Side-chain swaps in a nanobody modelled against elongation factor 1-beta

The target was elongation factor 1-beta from Nitrososphaerota, possibly a single domain of the protein, and the binder was a nanobody of 125 residues.

Target sequence: MAKVLMLIRVMPSDETVDLDGLVDKISKGLPEGIELRESKREPIAFGAESLLMAFTMPDEEGHAYALEEYLRSFPEIQEFVTEFVTRI

Starting design: EVQLVESGGGLVEAGGSLRLSCVASGLTSSILLLAWFRQVPGQEREFVSHILRLLGYTYYADSVKGRFTISRDNAKNAMYLQMNELKPDDTAVYYCAATTRKEISSVGDLDAYFWGQGTQVTVSS

The starting design sat against the target's strands. The binder's Leu32 and Leu33, in CDR1, rested on target Phe84. From CDR2, Leu52, Leu54, Leu55 and Tyr57 covered a surface including target Leu5, Leu7 and Arg37 to Lys40, while Tyr59 reached target Ile88. In CDR3, Lys102 and Ile104 formed main-chain hydrogen bonds with target Val85. Numbering is sequential along each chain and follows no antibody scheme.

All structures and outcomes described here were computed, and none was confirmed by experiment. Each variant was made from the best design so far and compared with it, and every swap was in the binder.

1. Serine in place of Leu33 greatly reduced predicted binding. This CDR1 leucine had lain against target Phe84, and the variant could not be placed reliably on the target. A small, polar serine probably offered too little nonpolar surface to the aromatic ring.

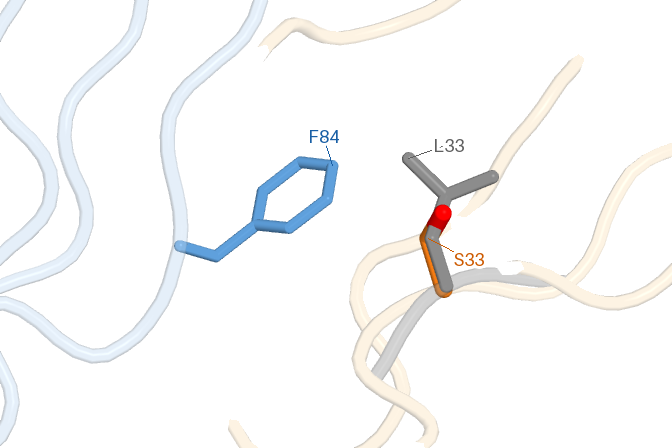
Serine in place of Leu33 near target Phe84, with the variant laid onto the earlier pose; in the close-ups the old side chain is gray, the new one orange and the target's residues blue. Dashes in these pictures mark polar contacts in a single prediction; some don't hold up in repeat predictions, and the text doesn't count them.

2. With proline in place of Leu52 and asparagine in place of Ser105, the modelled interaction became far weaker. Leu52 had bridged target Leu5, Leu7 and Phe84, whereas Ser105 only grazed target Thr86 and Arg87. No dependable pose emerged. Proline would shorten the side chain and constrain the CDR2 backbone, although the swaps could not be judged separately.

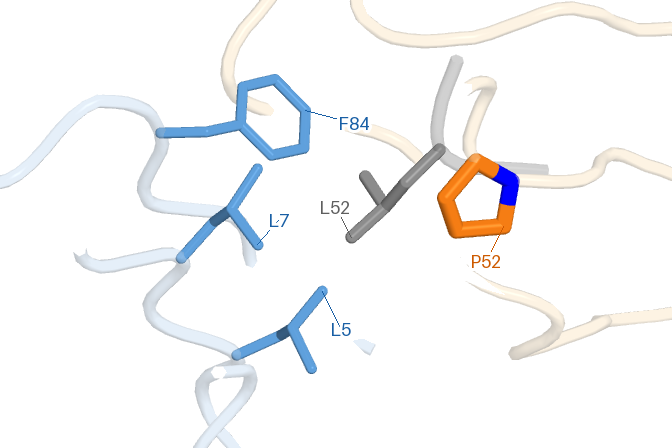
Proline in place of Leu52, with target Leu5, Leu7 and Phe84.

3. Phenylalanine in place of Leu52 cut predicted binding sharply. The binding mode became uncertain even though the side chain remained hydrophobic. The space among target Leu5, Leu7 and Phe84 may have suited a flexible leucine better than a broad, rigid ring.

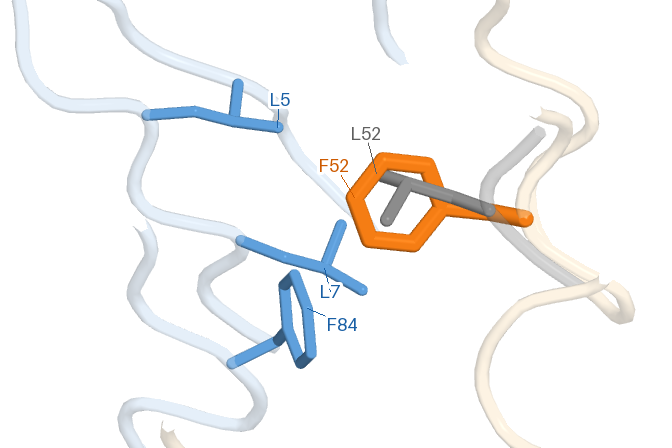
Phenylalanine in place of Leu52, beside target Leu5, Leu7 and Phe84.

4. Glycine in place of Thr99 left the modelled interaction much weaker. This CDR3 threonine had only brushed target Phe84, so its contacts did not explain why the variant lacked a trustworthy pose. Glycine may have loosened the base of the loop.

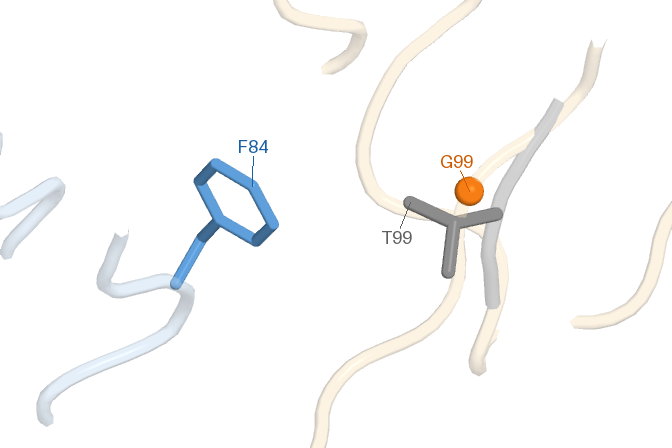
Glycine in place of Thr99 near target Phe84, with the variant laid onto the earlier pose.

5. With tryptophan in place of Leu55, predicted binding fell steeply. The leucine had nestled against target Leu7, Glu38, Ser39, Lys40 and Ala54. The variant found no convincing position, perhaps because the large indole could not fit so close to the strands.

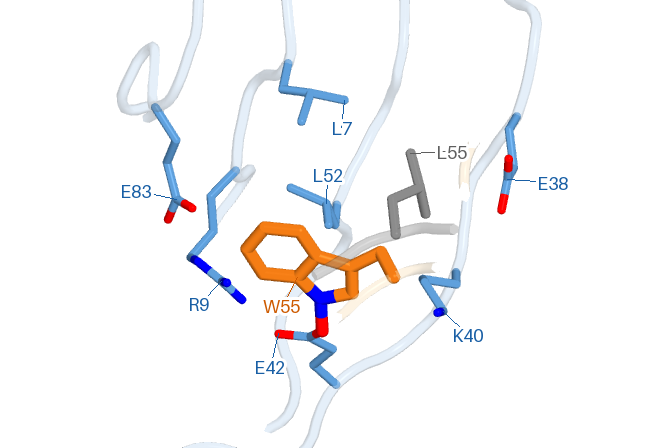
Tryptophan in place of Leu55, with target residues including Leu7, Glu38, Lys40 and Leu52.

6. Phenylalanine in place of Leu33, together with arginine in place of Leu54, greatly weakened the modelled interaction. Leu33 had met target Phe84, while Leu54 had touched target Leu7 and hydrogen-bonded through its backbone to target Lys40. The new pose was unreliable. Crowding at Phe84 or repulsion between the arginine and Lys40 could have contributed.

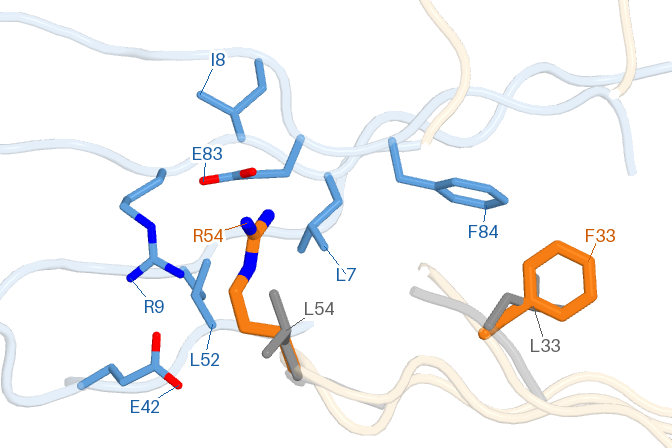
Arginine in place of Leu54 and phenylalanine in place of Leu33, laid onto the earlier pose, with target residues including Leu7, Arg9 and Phe84.

7. Phenylalanine in place of Leu55 lowered predicted binding by a wide margin. As with tryptophan, no credible arrangement replaced the leucine's fit between target Leu7 and the stretch from Glu38 to Lys40. Together, the two results suggested that this site had little room for an aromatic ring. The starting design remained the best design so far.

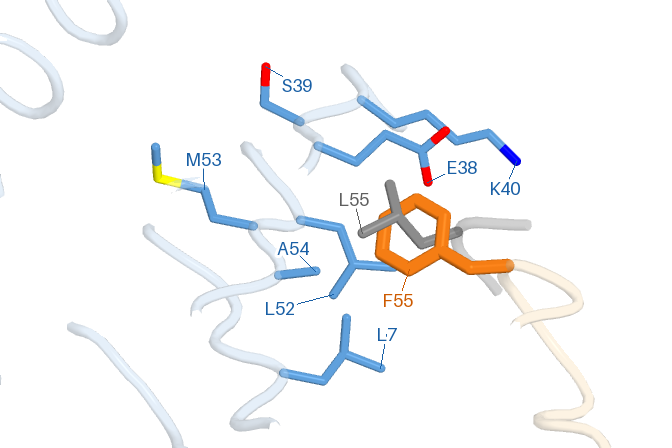
Phenylalanine in place of Leu55, with target Leu7, Glu38 to Lys40 and Leu52 to Ala54.

8. With serine in place of Leu54 and isoleucine in place of Leu55, the modelled interaction became far stronger. Ser54 gave up the contact with target Leu7 but kept the backbone hydrogen bond to target Lys40, which required no particular side chain. Ile55 retained target Leu7 and Glu38 to Lys40, and exchanged target Ala54 for Leu52 and Met53. Its different branching may have fitted the strands more closely, but neither swap could be credited alone. Both were carried forward.

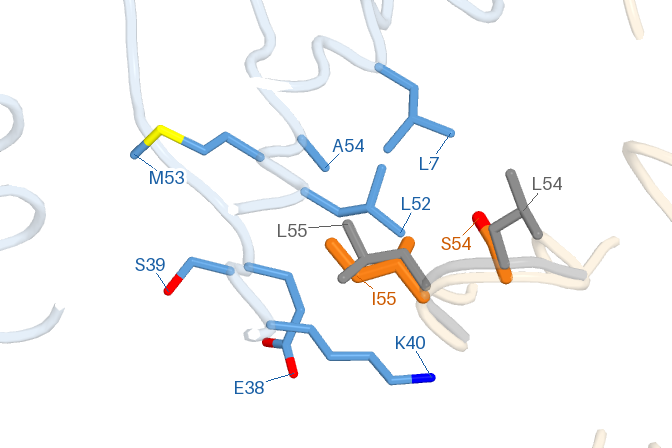
Isoleucine in place of Leu55 and serine in place of Leu54, with target Leu7, Glu38 to Lys40 and Leu52 to Ala54.

9. Isoleucine in place of Leu33 greatly reduced predicted binding. Leucine had rested on target Phe84, yet its isomer yielded no reliable complex. Since size and hydrophobicity were preserved, the position appeared to depend on shape, with isoleucine branching closer to the backbone.

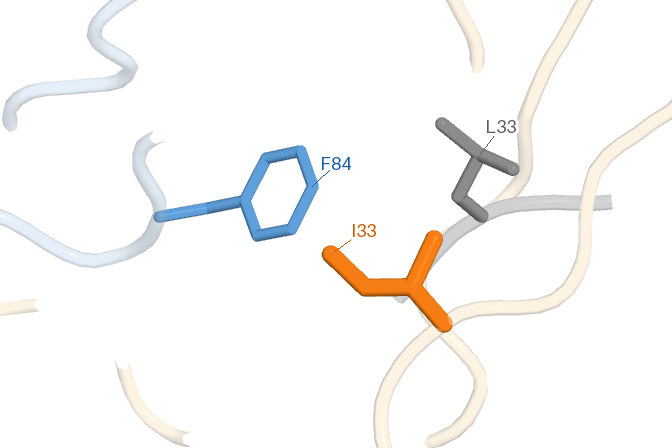
Isoleucine in place of Leu33, beside target Phe84.

10. Phenylalanine in place of Leu33, this time alone, made the modelled interaction much weaker. The pose was too uncertain to show whether the ring could take over the contact with target Phe84. Smaller, larger and differently branched residues had now all fared poorly, suggesting a close steric requirement for leucine.

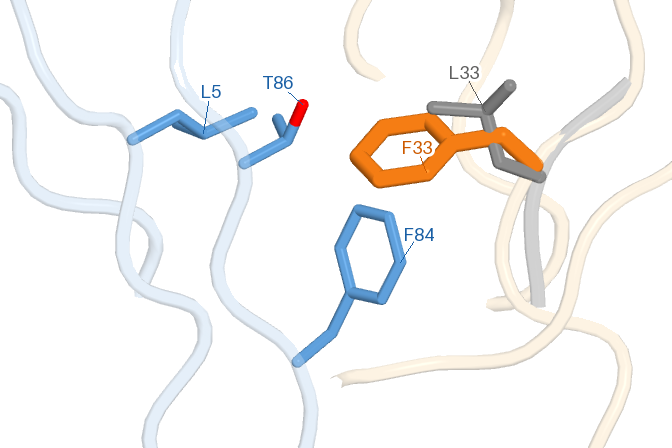
Phenylalanine in place of Leu33, laid onto the earlier pose, with target Leu5, Phe84 and Thr86.

11. With arginine in place of Ile104, predicted binding dropped heavily. Ile104 had leaned on target Phe84 while its backbone hydrogen-bonded to target Val85, Thr86 and Arg87. The variant had no well-defined placement. A long, charged side chain probably suited Phe84 poorly and may have disturbed the backbone pairing as well.

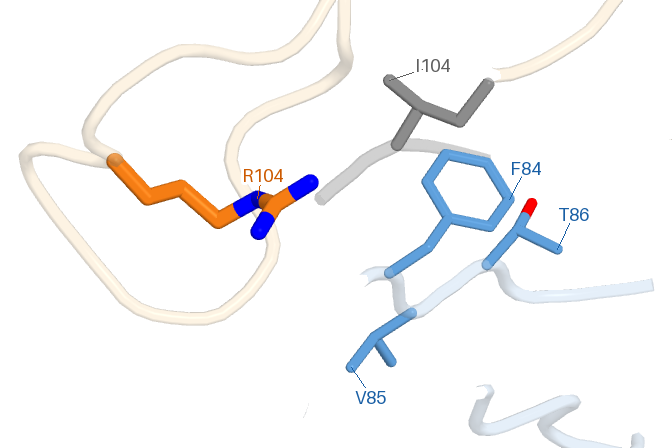
Arginine in place of Ile104, laid onto the earlier pose, with target Phe84, Val85 and Thr86.

12. Glycine in place of Ser106 improved predicted binding. The CDR3 serine had pressed against target Thr86 and hydrogen-bonded to both it and Arg87, whereas glycine made only glancing contact with them. The loss of these bonds did not account for the gain, although glycine's backbone freedom may have let neighbouring residues settle more comfortably. This variant became the best design so far.

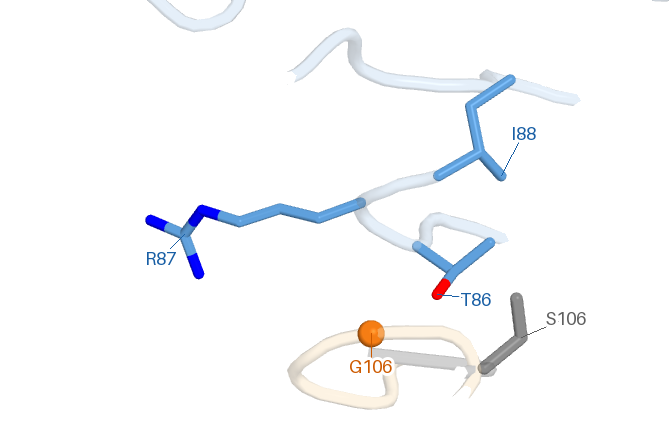
Glycine in place of Ser106, with target Thr86, Arg87 and Ile88.

13. Isoleucine in place of Lys102, combined with leucine in place of Ser105, weakened the modelled interaction. The original residues had made backbone hydrogen bonds to target Val85 and Arg87, respectively. The binder now adopted a different pose, with Ile102 against target Arg37 and Leu105 against target Leu7, Glu38 to Lys40 and Leu52, its backbone bonding to Glu38. The added hydrophobic side chains may have drawn CDR3 toward the patch that CDR2 had occupied.

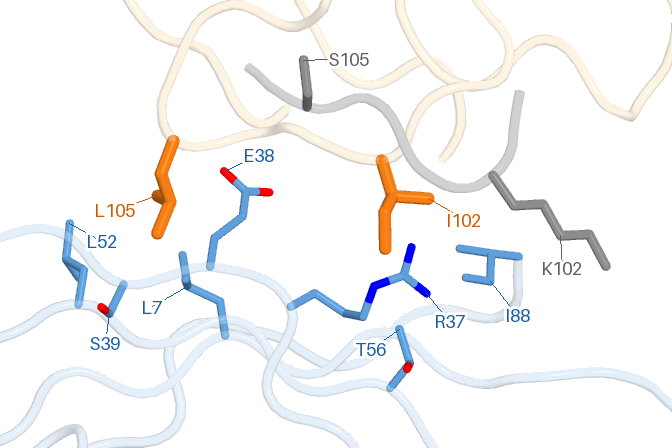
Leucine in place of Ser105 and isoleucine in place of Lys102, with the old binder laid onto the new pose and target residues including Leu7, Arg37, Glu38 and Leu52.

14. With threonine in place of Leu52, predicted binding was greatly reduced. Where leucine had spanned target Leu5, Leu7 and Phe84, threonine scarcely reached Leu5, and binder Tyr57 also lost its contact with target Ala54. The shorter, more polar side chain apparently left the hydrophobic patch poorly covered.

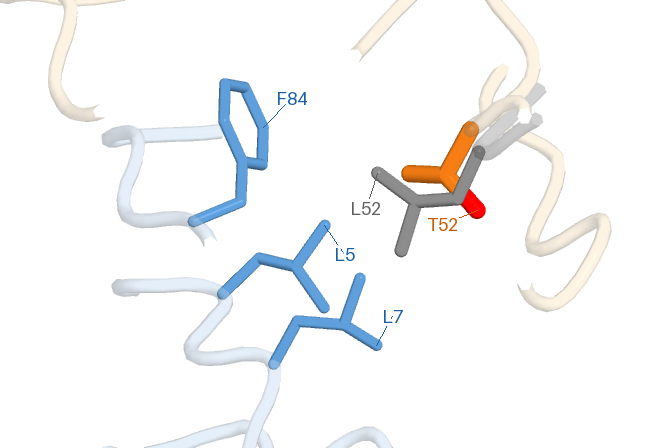
Threonine in place of Leu52, with target Leu5, Leu7 and Phe84.

15. Aspartate in place of Val107 made the modelled interaction weaker. Valine had paired its backbone with target Arg87 and rested on target Ile88, but aspartate kept only a faint contact with Arg87. Binder Gly106 gained a backbone hydrogen bond to target Thr86, while Tyr57 lost target Ala54. Despite the nearby positive charge, a nonpolar partner for Ile88 seemed more useful than an acid.

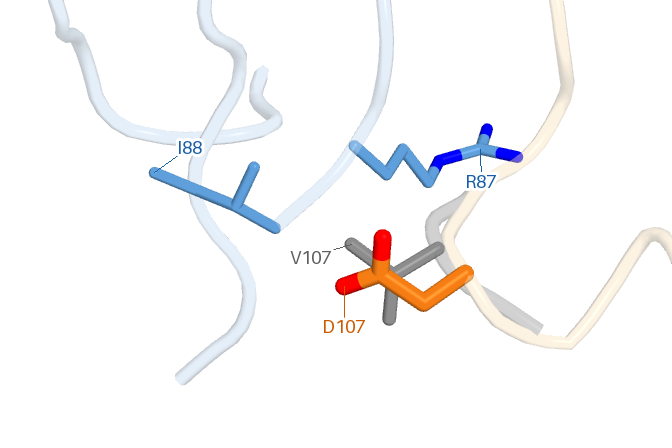
Aspartate in place of Val107, with target Arg87 and Ile88.

16. Phenylalanine in place of Leu52, now with threonine in place of Ser105, reduced predicted binding. The ring kept the contacts with target Leu5, Leu7 and Phe84, but Thr105 lost the backbone hydrogen bond to target Arg87. Binder Lys102 gained target Glu83, while Leu32 parted from target Phe84 and Ile55 from target Met53. The ring could therefore be accommodated here, possibly by displacing its neighbours, although the threonine may have shared responsibility.

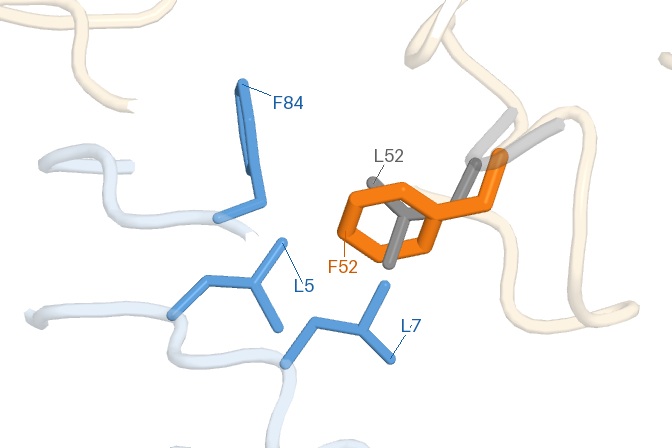
Phenylalanine in place of Leu52, among target Leu5, Leu7 and Phe84.

17. Valine in place of Tyr59 left predicted binding essentially unchanged. Both side chains lay against target Ile88, so a modest nonpolar contact seemed sufficient, without the ring or hydroxyl. The swap was not carried forward.

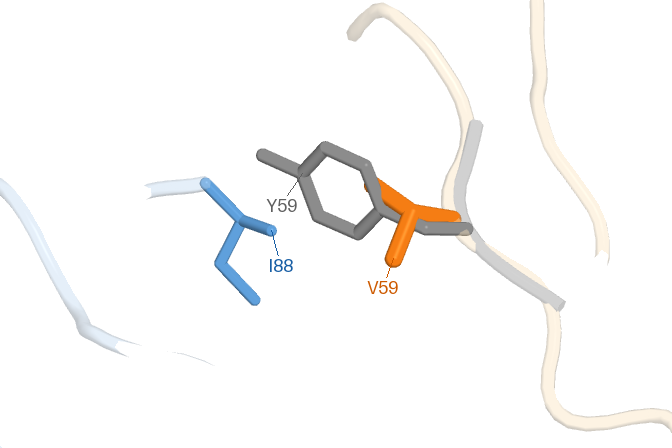
Valine in place of Tyr59, beside target Ile88.

18. With arginine in place of Tyr57 and glutamine in place of Glu103, the modelled interaction weakened greatly. Tyr57 had covered target Leu5, Arg37, Glu38 and Ala54, and Glu103 had touched target Val85. No secure pose was obtained. Losing the ring and adding positive charge beside Arg37 was a plausible cause, but the glutamine's contribution was unknown.

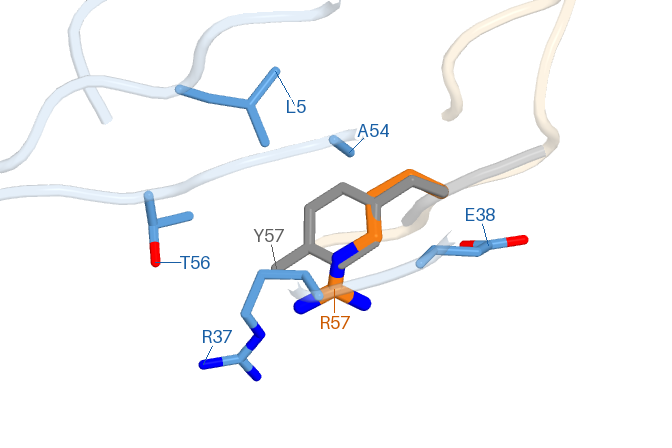
Arginine in place of Tyr57, with target Leu5, Arg37, Glu38, Ala54 and Thr56.

19. Valine in place of Ile55, along with lysine in place of Tyr57, brought a large fall in predicted binding. The original pair had covered the target from Leu5 and Leu7 across to Arg37 through Lys40, and the variant could not be positioned with any certainty. Valine may have underfilled its site, and lysine again put positive charge near Arg37, but these effects could not be separated.

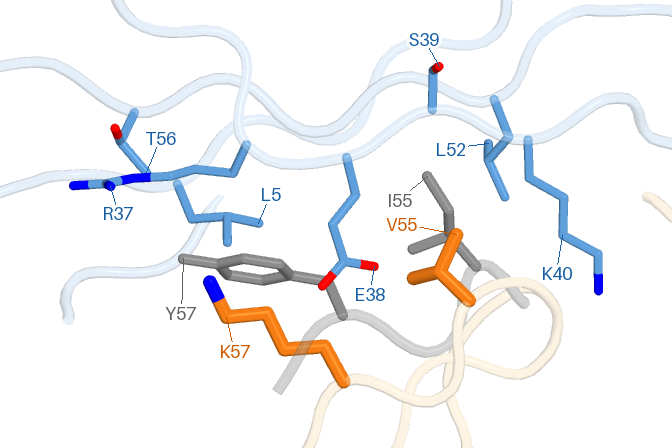
Valine in place of Ile55 and lysine in place of Tyr57, with target residues including Leu5, Arg37 to Lys40 and Leu52.

The best design overall was variant 12, with serine in place of Leu54, isoleucine in place of Leu55 and glycine in place of Ser106. Its predicted binding was far stronger than that of the starting design, although the modelled interface was only moderately certain.

Final design: EVQLVESGGGLVEAGGSLRLSCVASGLTSSILLLAWFRQVPGQEREFVSHILRSIGYTYYADSVKGRFTISRDNAKNAMYLQMNELKPDDTAVYYCAATTRKEISGVGDLDAYFWGQGTQVTVSS

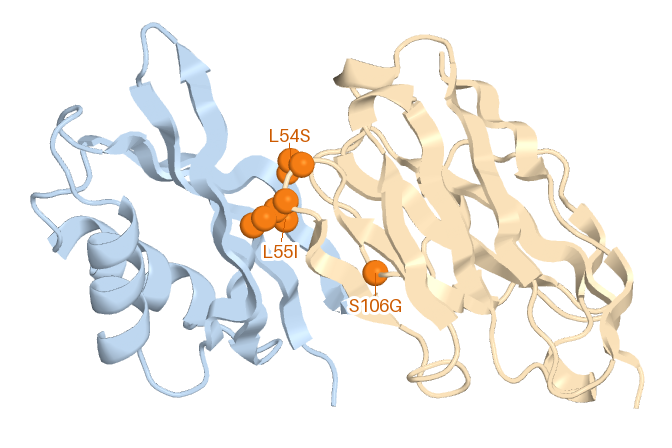
The whole final complex, with the target in pale blue, the binder in pale orange and the side chains that differ from the start as orange spheres.

Against this target, the predictions favored closely fitted aliphatic side chains over the hydrophobic face of the strands: binder Leu33 and Ile104 on target Phe84, and binder Leu52 across target Leu5, Leu7 and Phe84. Binder Ile55, accompanied by the small Ser54, suited the site between target Leu7 and Lys40. Tyr57 appeared worth keeping beside target Arg37, although it was only replaced together with other residues. Along target Val85 to Ile88, the predictions favored CDR3 backbone pairing, with glycine at binder position 106 and a nonpolar valine at 107. Position 59 accepted either tyrosine or valine.

The predictions disfavored aromatic rings at binder positions 33, 52 and 55, small polar residues at 33 and 52, isoleucine at 33, glycine at 99, and charge at 104 or 107. Less certainly, because the swaps came in pairs, they also argued against positive charge at 54 or 57 and against added hydrophobic side chains at 102 and 105.